A tyrosine on a helix was the only aromatic residue at this site on the bacterial nitrogen regulatory protein P-II, the target of a 125-residue nanobody. All structures and outcomes here were computed: a model's judgement of the interface, rather than an experiment, settled each comparison.

Target sequence: MIKIEAIVRTSRFEAVKDALTQIGIQGITVSEVKGCGKQKGAVEHYRGSEYEIILHPKVKIEIVTVKDNMDKIIAAIEYGARTGEIGDGKIFVSEIIEAVQVRTGQRGVGVL

Starting nanobody: QVQLVESGGGSVQAGGSLRLSCAASGSVRRFTLMGWFRQAPGKEREGVAALFVEDGITYYADSVKGRFTVSLDNAKNTVYLQMNSLKPEDTALYYCAALRVYYDSSGRLQSYWYWGQGTQVTVSA

Predicted starting complex, target first:
């Protein structure tokens, strides 16, 4: 089991959602977040210099799924989110050791 | 190194058709996804149509569904975009793109985008 977390431009969210839907992925969790990239948002405070952190609105998409879906889901997210400019976002993949359905107490990939 | 070469762009009256081609310099079976992006002046580049090479599942932007068809000829290592019922808003520079997703020798997942140079499509009212 894996979790795929994508942080993408707010303007690209609908394209990513549409791409995921067309490949049959519908169980997604979406949150509005703010973040900054490596080249923006942070200005170091140092002796008389102004300090400023600028956060930009982004959308976080979370999908918990079987490993066999990973390549297709990553491809769909990249296709929907890519503009070619700095700030397109990132995709993180992590291993999920267990899923539990709260209603039933059932465990494993069957509860997805 | 992989090269993608587009052809088939041009000018057409609204309601007309064009077929874009994108020839790859090697086997297309190494790609996870192949397809088309477009960029109109002052707009962000956007996905138009794509297909997953392994299983042939296709994706279309809502604005082109029912009018455009993406297809792949494995023997010619060429992806096509058939564009029917063209509208002035389809005017853009069209790019062929291919995504390779693979595990490197350390077992980490990698992805890489290959891009063509673009072909201009102009649709007059």
């Amino acid at each position: 089991m894996i979790k795929i977390e994508a942080i993408v431009r707010t303007s690209r969210f609908e394209a990513v959602k549409d791409a995921l839907t067309q490949i049959g992925i519908q169980g997604i969790t979406v949150s509005e977040v703010k973040g900054c990239g490596k080249q923006k948002g942070a200005v170091e405070h140092y002796r008389g210099s102004e300090y400023e952190i600028i956060l930009h609105p982004k959308v976080k998409i979370e999908i918990v799924t079987v490993k066999d879906n990973m390549d297709k889901i990553i491809a769909a997210i990249e296709y929907g989110a890519r503009t070619g400019e700095i700030g397109d976002g990132k995709i993180f993949v992590s291993e999920i050791i267990e899923a539990v359905q709260v209603r039933t107490g059932q465990r494993g990939v069957g509860v997805l | 190194q992989v090269q993608l070469v587009e052809s088939g762009g041009g000018s057409v009256q609204a309601g007309g058709s064009l077929r874009l081609s994108c020839a790859a310099s090697g086997s297309v079976r190494r790609f996870t996804l192949m397809g088309w992006f477009r960029q109109a002046p002052g707009k962000e580049r956007e996905g138009v149509a794509a297909l997953f090479v392994e299983d042939g599942i296709t994706y279309y932007a809502d604005s082109v569904k029912g009018r455009f068809t993406v297809s792949l000829d494995n023997a010619k290592n060429t992806v096509y975009l058939q564009m029917n019922s063209l509208k002035p808003e389809d005017t853009a520079l069209y790019y062929c793109a291919a995504l390779r997703v693979y595990y490197d020798s350390s077992g980490r997942l990698q992805s890489y985008w290959y891009w063509g140079q673009g072909t201009q499509v102009t649709v007059s009212a």

Residues are numbered sequentially along each chain, not by an antibody scheme. The starting design, which served as the first lead, could not be placed reliably on the target.

## Mutant 1: L99→H + S111→K

This pair of CDR3 mutations was predicted to be detrimental. It made a hydrophobic side chain polar and a small one long and positive. Neither design had a dependable pose, so contacts could not explain the decline.

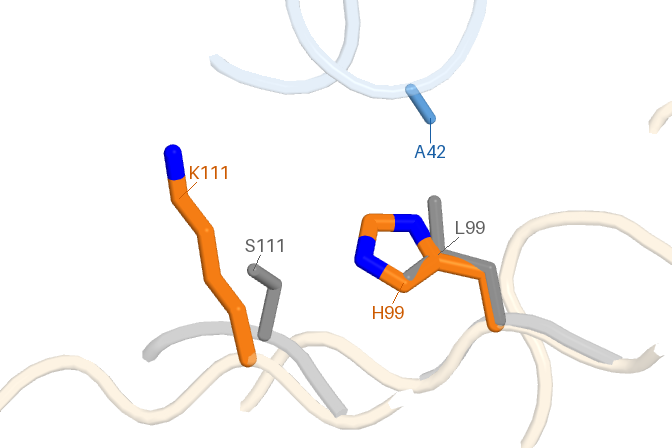
L99→H + S111→K near target A42, with the old binder laid onto the new pose, old side chains in gray, new ones in orange and the target residue in blue. In every panel, a dashed line is a polar contact in that particular model; some don't hold up in repeat predictions, and the text doesn't count them.

## Mutant 2: Y103→R + D104→N

The binder with these mutations matched the current lead in predicted binding. Both made CDR3 more positive, but its placement remained uncertain, and neither was kept.

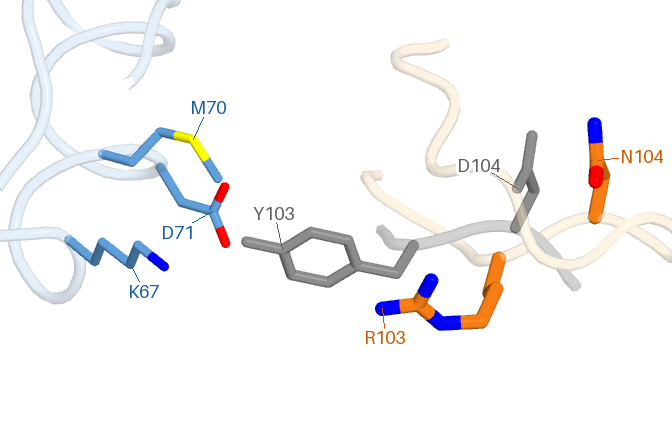
Y103→R + D104→N with target K67, M70 and D71.

## Mutant 3: L33→F + Y59→F

This mutant's affinity was estimated to be lower than that of the current lead. CDR1 gained a bulky ring while CDR2 lost a hydroxyl. With two changes and no trustworthy pose, the loss could not be assigned to either.

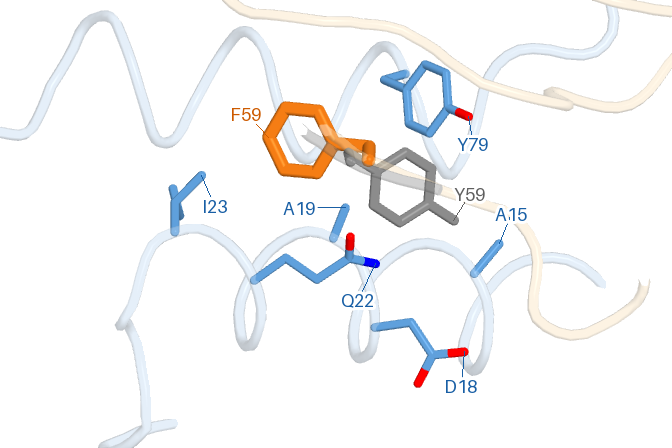
Y59→F with target A15, D18, A19, Q22, I23 and Y79.

## Mutant 4: L33→V + L99→I

The modelled effect of these mutations was to reduce binding. Leucines in CDR1 and CDR3 gave way to hydrophobic residues that branch closer to the backbone. Shape may therefore have mattered, although no reliable contacts were available to show how.

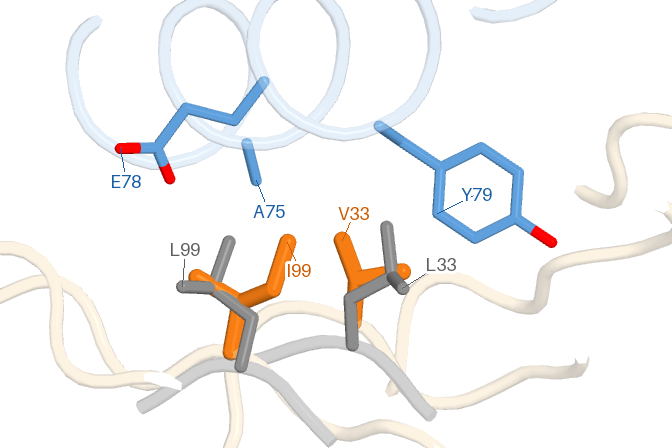
L33→V + L99→I with target A75, E78 and Y79.

## Mutant 5: W113→F

The computed verdict on this CDR3 mutation was unfavorable. Phenylalanine is aromatic but lacks tryptophan's breadth and its hydrogen-bond donor. Either might have been missed, but the pose was too uncertain to tell.

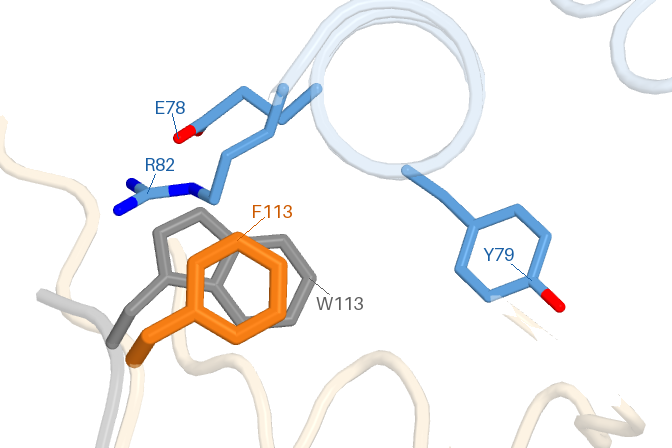
W113→F with target E78, Y79 and R82.

## Mutant 6: S106→R

The binder with S106→R was expected to bind about as well as the current lead. The new CDR3 arginine found no consistent partner on the target, and the starting design remained the lead.

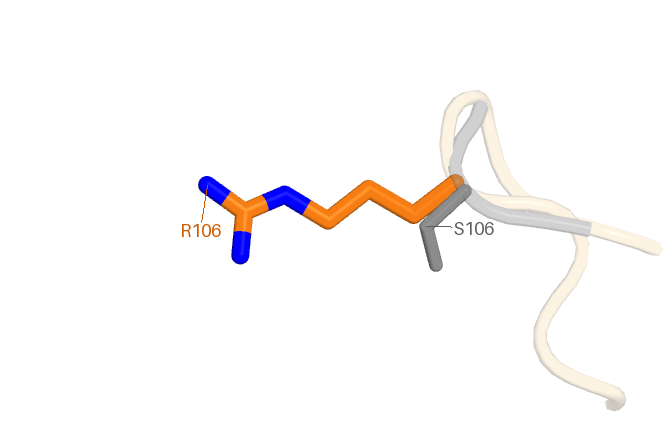
S106→R, with no target residue near enough to draw.

## Mutant 7: F52→L + V101→I

Affinity was estimated to be higher for this mutant than for the current lead, and the nanobody now took a defined pose. In CDR3, I101 rested against target D71, I74 and A75, while L52 in CDR2 only grazed target I23, K72 and A75.

Isoleucine's extra carbon may have improved packing on the helix, or removing the phenyl ring may have let CDR2 settle. The two effects were not separated, and both mutations were carried forward.

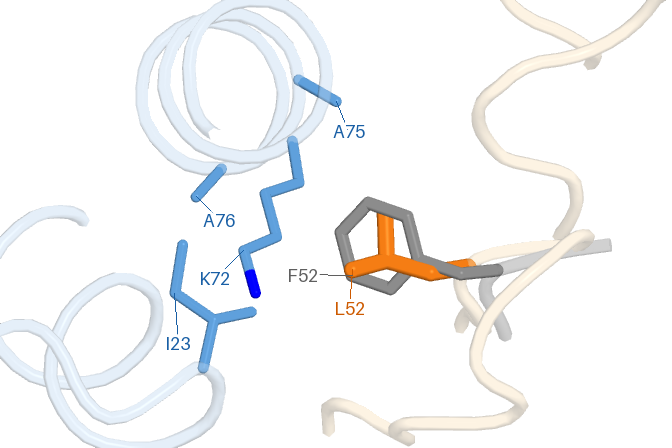
F52→L with target I23, K72, A75 and A76.

## Mutant 8: Y59→F

This single CDR2 mutation greatly improved predicted binding and joined the lead. Before and after, the ring lay against target A19, Q22, I23, A76 and Y79, a largely nonpolar patch spanning two helices.

Since the partners were unchanged, the gain plausibly came from removing a hydroxyl that was costly to bury. The same mutation had been part of the unfavorable mutant 3, where L33→F or the earlier background may have masked its value.

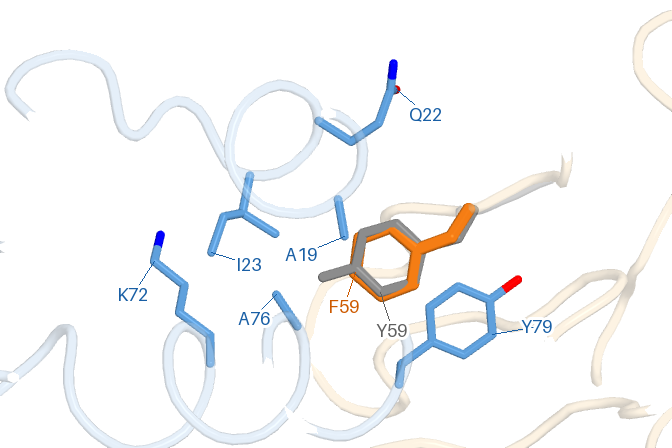
Y59→F with target A19, Q22, I23, K72, A76 and Y79.

## Mutant 9: I101→E + L109→W

These CDR3 mutations were judged detrimental to modelled binding. Binder E101 still touched target D71 but lost I74 and A75, and its negative charge sat near those of target D71 and E78. Binder residue 109 shifted from target M70 to I74, and binder L99 lost its contact with target E78.

Charge repulsion and lost packing were likely causes, though the bulky tryptophan could have contributed.

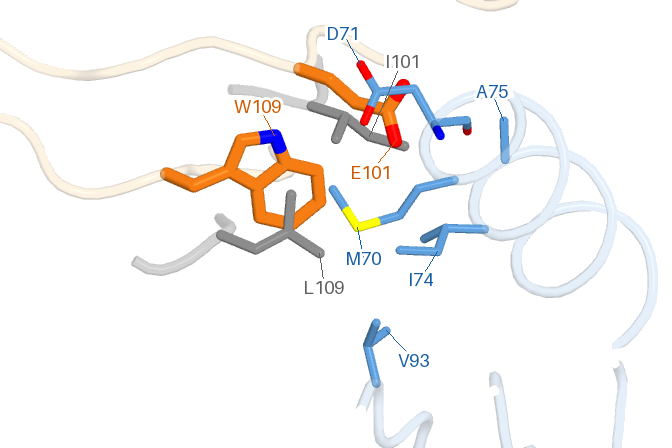
I101→E + L109→W with target M70, D71, I74, A75 and V93.

## Mutant 10: Y103→R

With Y103→R alone, the binder was predicted to be on a par with the current lead. The CDR3 tyrosine had only brushed target K67 and M70, and the arginine merely brushed M70. One marginal side chain had replaced another, and the lead stayed as it was.

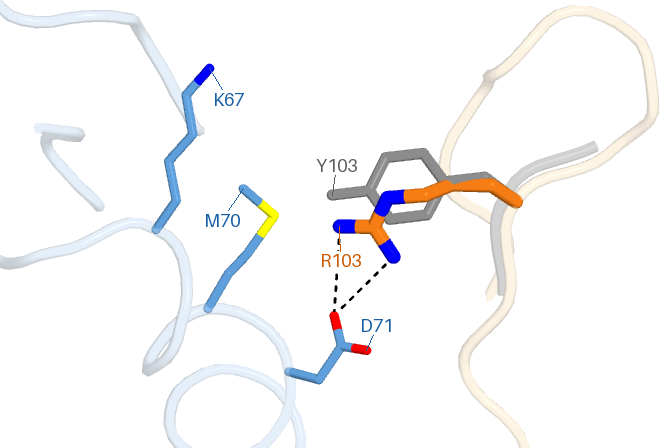
Y103→R with target K67, M70 and D71.

## Mutant 11: Y103→R + S111→L

This mutant's estimated affinity exceeded that of the current lead. Binder R103 now formed a salt bridge with target D71, in place of the tyrosine's glancing contacts. Binder S111 had hydrogen-bonded to target E78, whereas L111 packed against it. Elsewhere, binder L99 lost contact with target E78, and binder I101 with target A75.

Because Y103→R alone had made little difference, the leucine appeared to supply the gain, either directly or by helping the arginine reach its partner. Glutamate has a nonpolar stem on which a leucine can rest. Both mutations were kept.

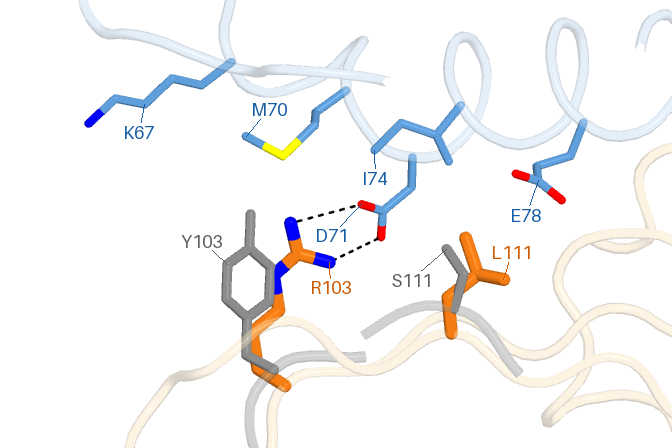
Y103→R + S111→L with target K67, M70, D71, I74 and E78.

## Mutant 12: I101→P + L109→T

These mutations sharply reduced computed binding. Binder I101 had packed on target D71 and I74, and binder L109 had skimmed the same area, but neither replacement held a lasting contact. The binder's R103 salt bridge and L111 packing also vanished.

New contacts from binder E44 and R45 to target R12, and from binder L52 to target K72, did not compensate. Proline restricts the backbone and may have reshaped CDR3, though its effect was not separated from the threonine's.

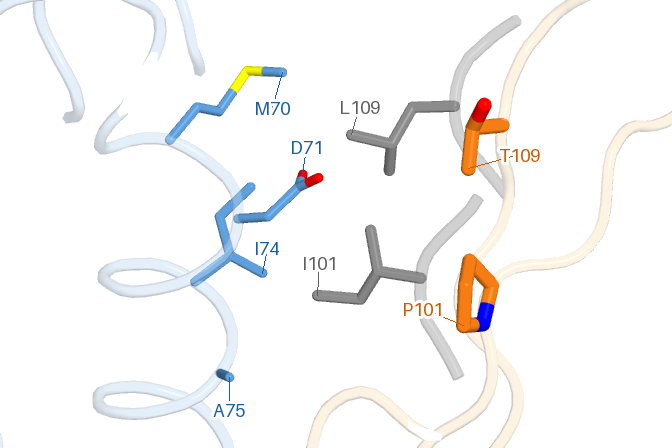
I101→P + L109→T with target M70, D71, I74 and A75.

## Mutant 13: L52→I

The prediction for L52→I was that it was inconsequential. Isoleucine packed against target K72, where leucine had made only light contact with target I23, K72 and A75. Either isomer seemed acceptable here, and leucine was retained.

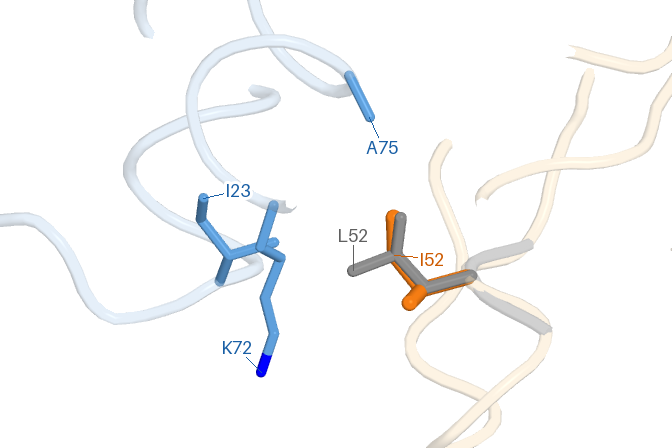
L52→I with target I23, K72 and A75.

## Mutant 14: R103→I + W113→F

The binder with this pair roughly equalled the current lead in modelled binding and was not adopted. Binder I103 lost the salt bridge to target D71. Binder F113 stayed against target R82 but gave up tryptophan's hydrogen bond and packing with target E78. Binder L33 also lost target A75 and Y79, and binder L111 lost target E78.

New contacts may have offset these losses: binder T32 packed on target D71, while binder E44 and R45 hydrogen-bonded to target S11 and the backbone of target T83, respectively. W113→F alone had hurt the starting design, so its cost apparently depended on context.

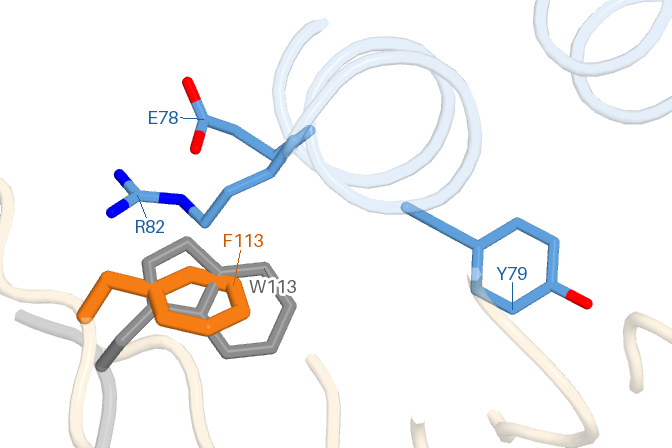
W113→F with target E78, Y79 and R82.

## Mutant 15: F59→Y + I101→V

The affinity of this double reversion was estimated to be far below that of the current lead. Binder F59 had covered the patch around target I23 and Y79, and binder I101 had lain on target D71 and I74. Without them, the nanobody could no longer be placed reliably. Mutant 8 pointed to the restored hydroxyl as one cause, but the valine's share was unknown.

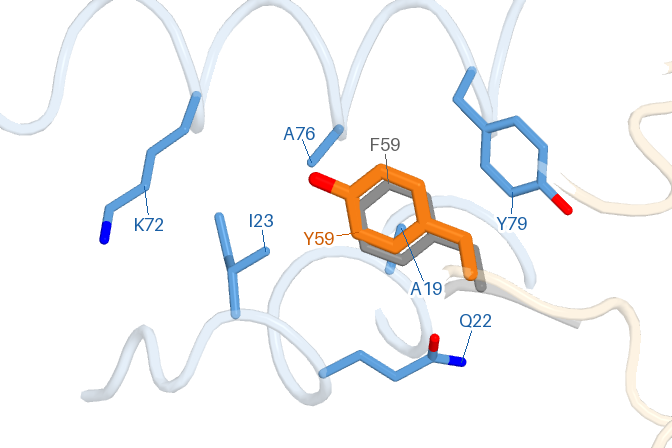
F59→Y with target A19, Q22, I23, K72, A76 and Y79.

## Mutant 16: L52→I + F59→Y

These CDR2 mutations greatly weakened predicted binding. Binder I52 again packed on target K72, while binder Y59 lost target A19 but kept the ring's other partners. Binder L33 also parted from target Y79, and binder I57 from target Q22.

Since L52→I alone had been neutral, the hydroxyl was the likely cause, perhaps by shifting the ring and unsettling its neighbors.

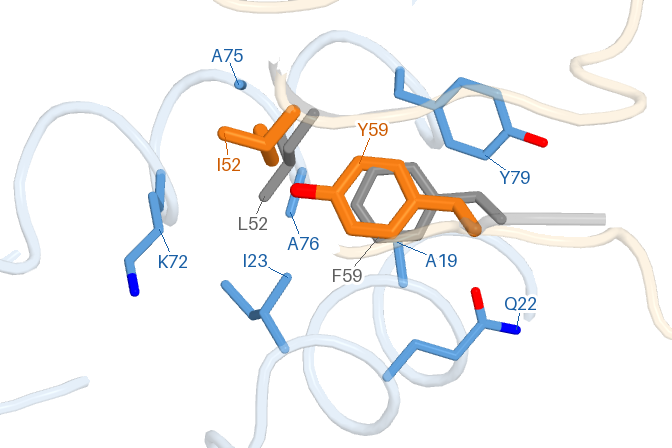
L52→I + F59→Y with target A19, Q22, I23, K72, A75, A76 and Y79.

## Mutant 17: L52→Q + T58→V

This CDR2 pair was computed to be strongly detrimental, and no dependable pose remained. Binder L52 had only grazed target I23, K72 and A75, and binder T58 had scarcely reached target Q22, so the contacts did not explain so large a loss. A polar amide may have suited that surface poorly, or losing threonine's hydroxyl may have disturbed CDR2.

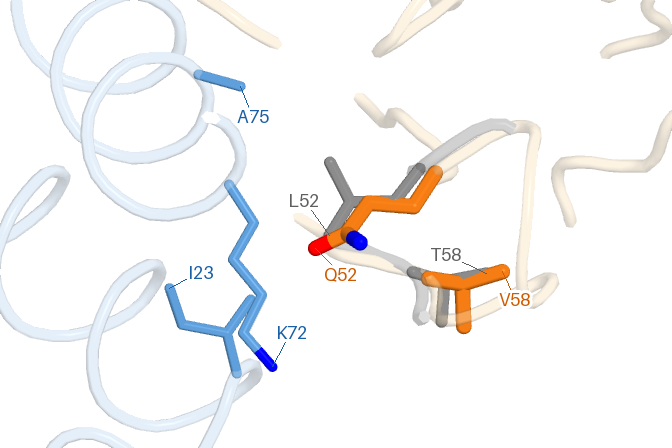
L52→Q + T58→V, laid onto the earlier design's pose, with target I23, K72 and A75.

## The final design and what the target favored

The best design overall was mutant 11, carrying F52→L + Y59→F + V101→I + Y103→R + S111→L. It was predicted to bind far better than the starting nanobody, with a confidently modelled interface.

Final sequence: QVQLVESGGGSVQAGGSLRLSCAASGSVRRFTLMGWFRQAPGKEREGVAALLVEDGITFYADSVKGRFTVSLDNAKNTVYLQMNSLKPEDTALYYCAALRIYRDSSGRLQLYWYWGQGTQVTVSA

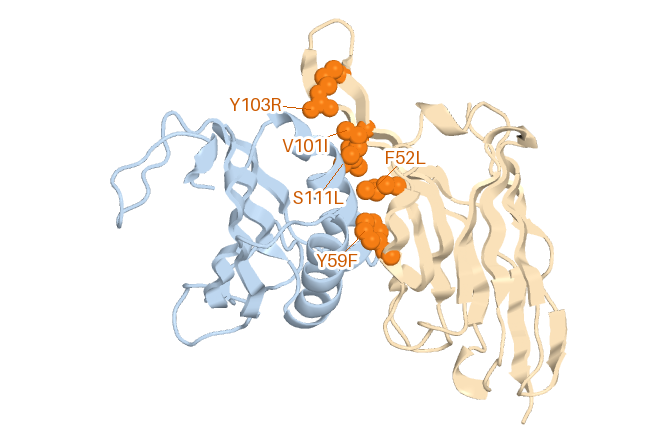
The final complex, with the target in pale blue, the binder in pale orange and side chains that differ from the start as orange spheres.

The predictions favored a binder that covered the target's two helices with nonpolar side chains. The clearest preference was for phenylalanine at binder position 59, against target A19, Q22, I23, A76 and Y79. Binder L33, F37 and A50 also gathered around target Y79, while binder I57 met target Q22 and I23, and binder L99 met target A75.

In CDR3, the favored combination placed isoleucine at 101 against target D71 and I74, leucine at 111 against target E78, and arginine at 103 paired with target D71, although that salt bridge appeared replaceable. Binder W113 hydrogen-bonded to target E78 and joined framework W115 against target R82. At binder position 52, either leucine or isoleucine served.

The predictions argued most clearly against a hydroxyl on the ring at binder position 59. On the weaker evidence of paired mutations, they also disfavored an acid or a proline at 101, a polar residue at 52, and the replacements tried for the leucines at 33 and 99.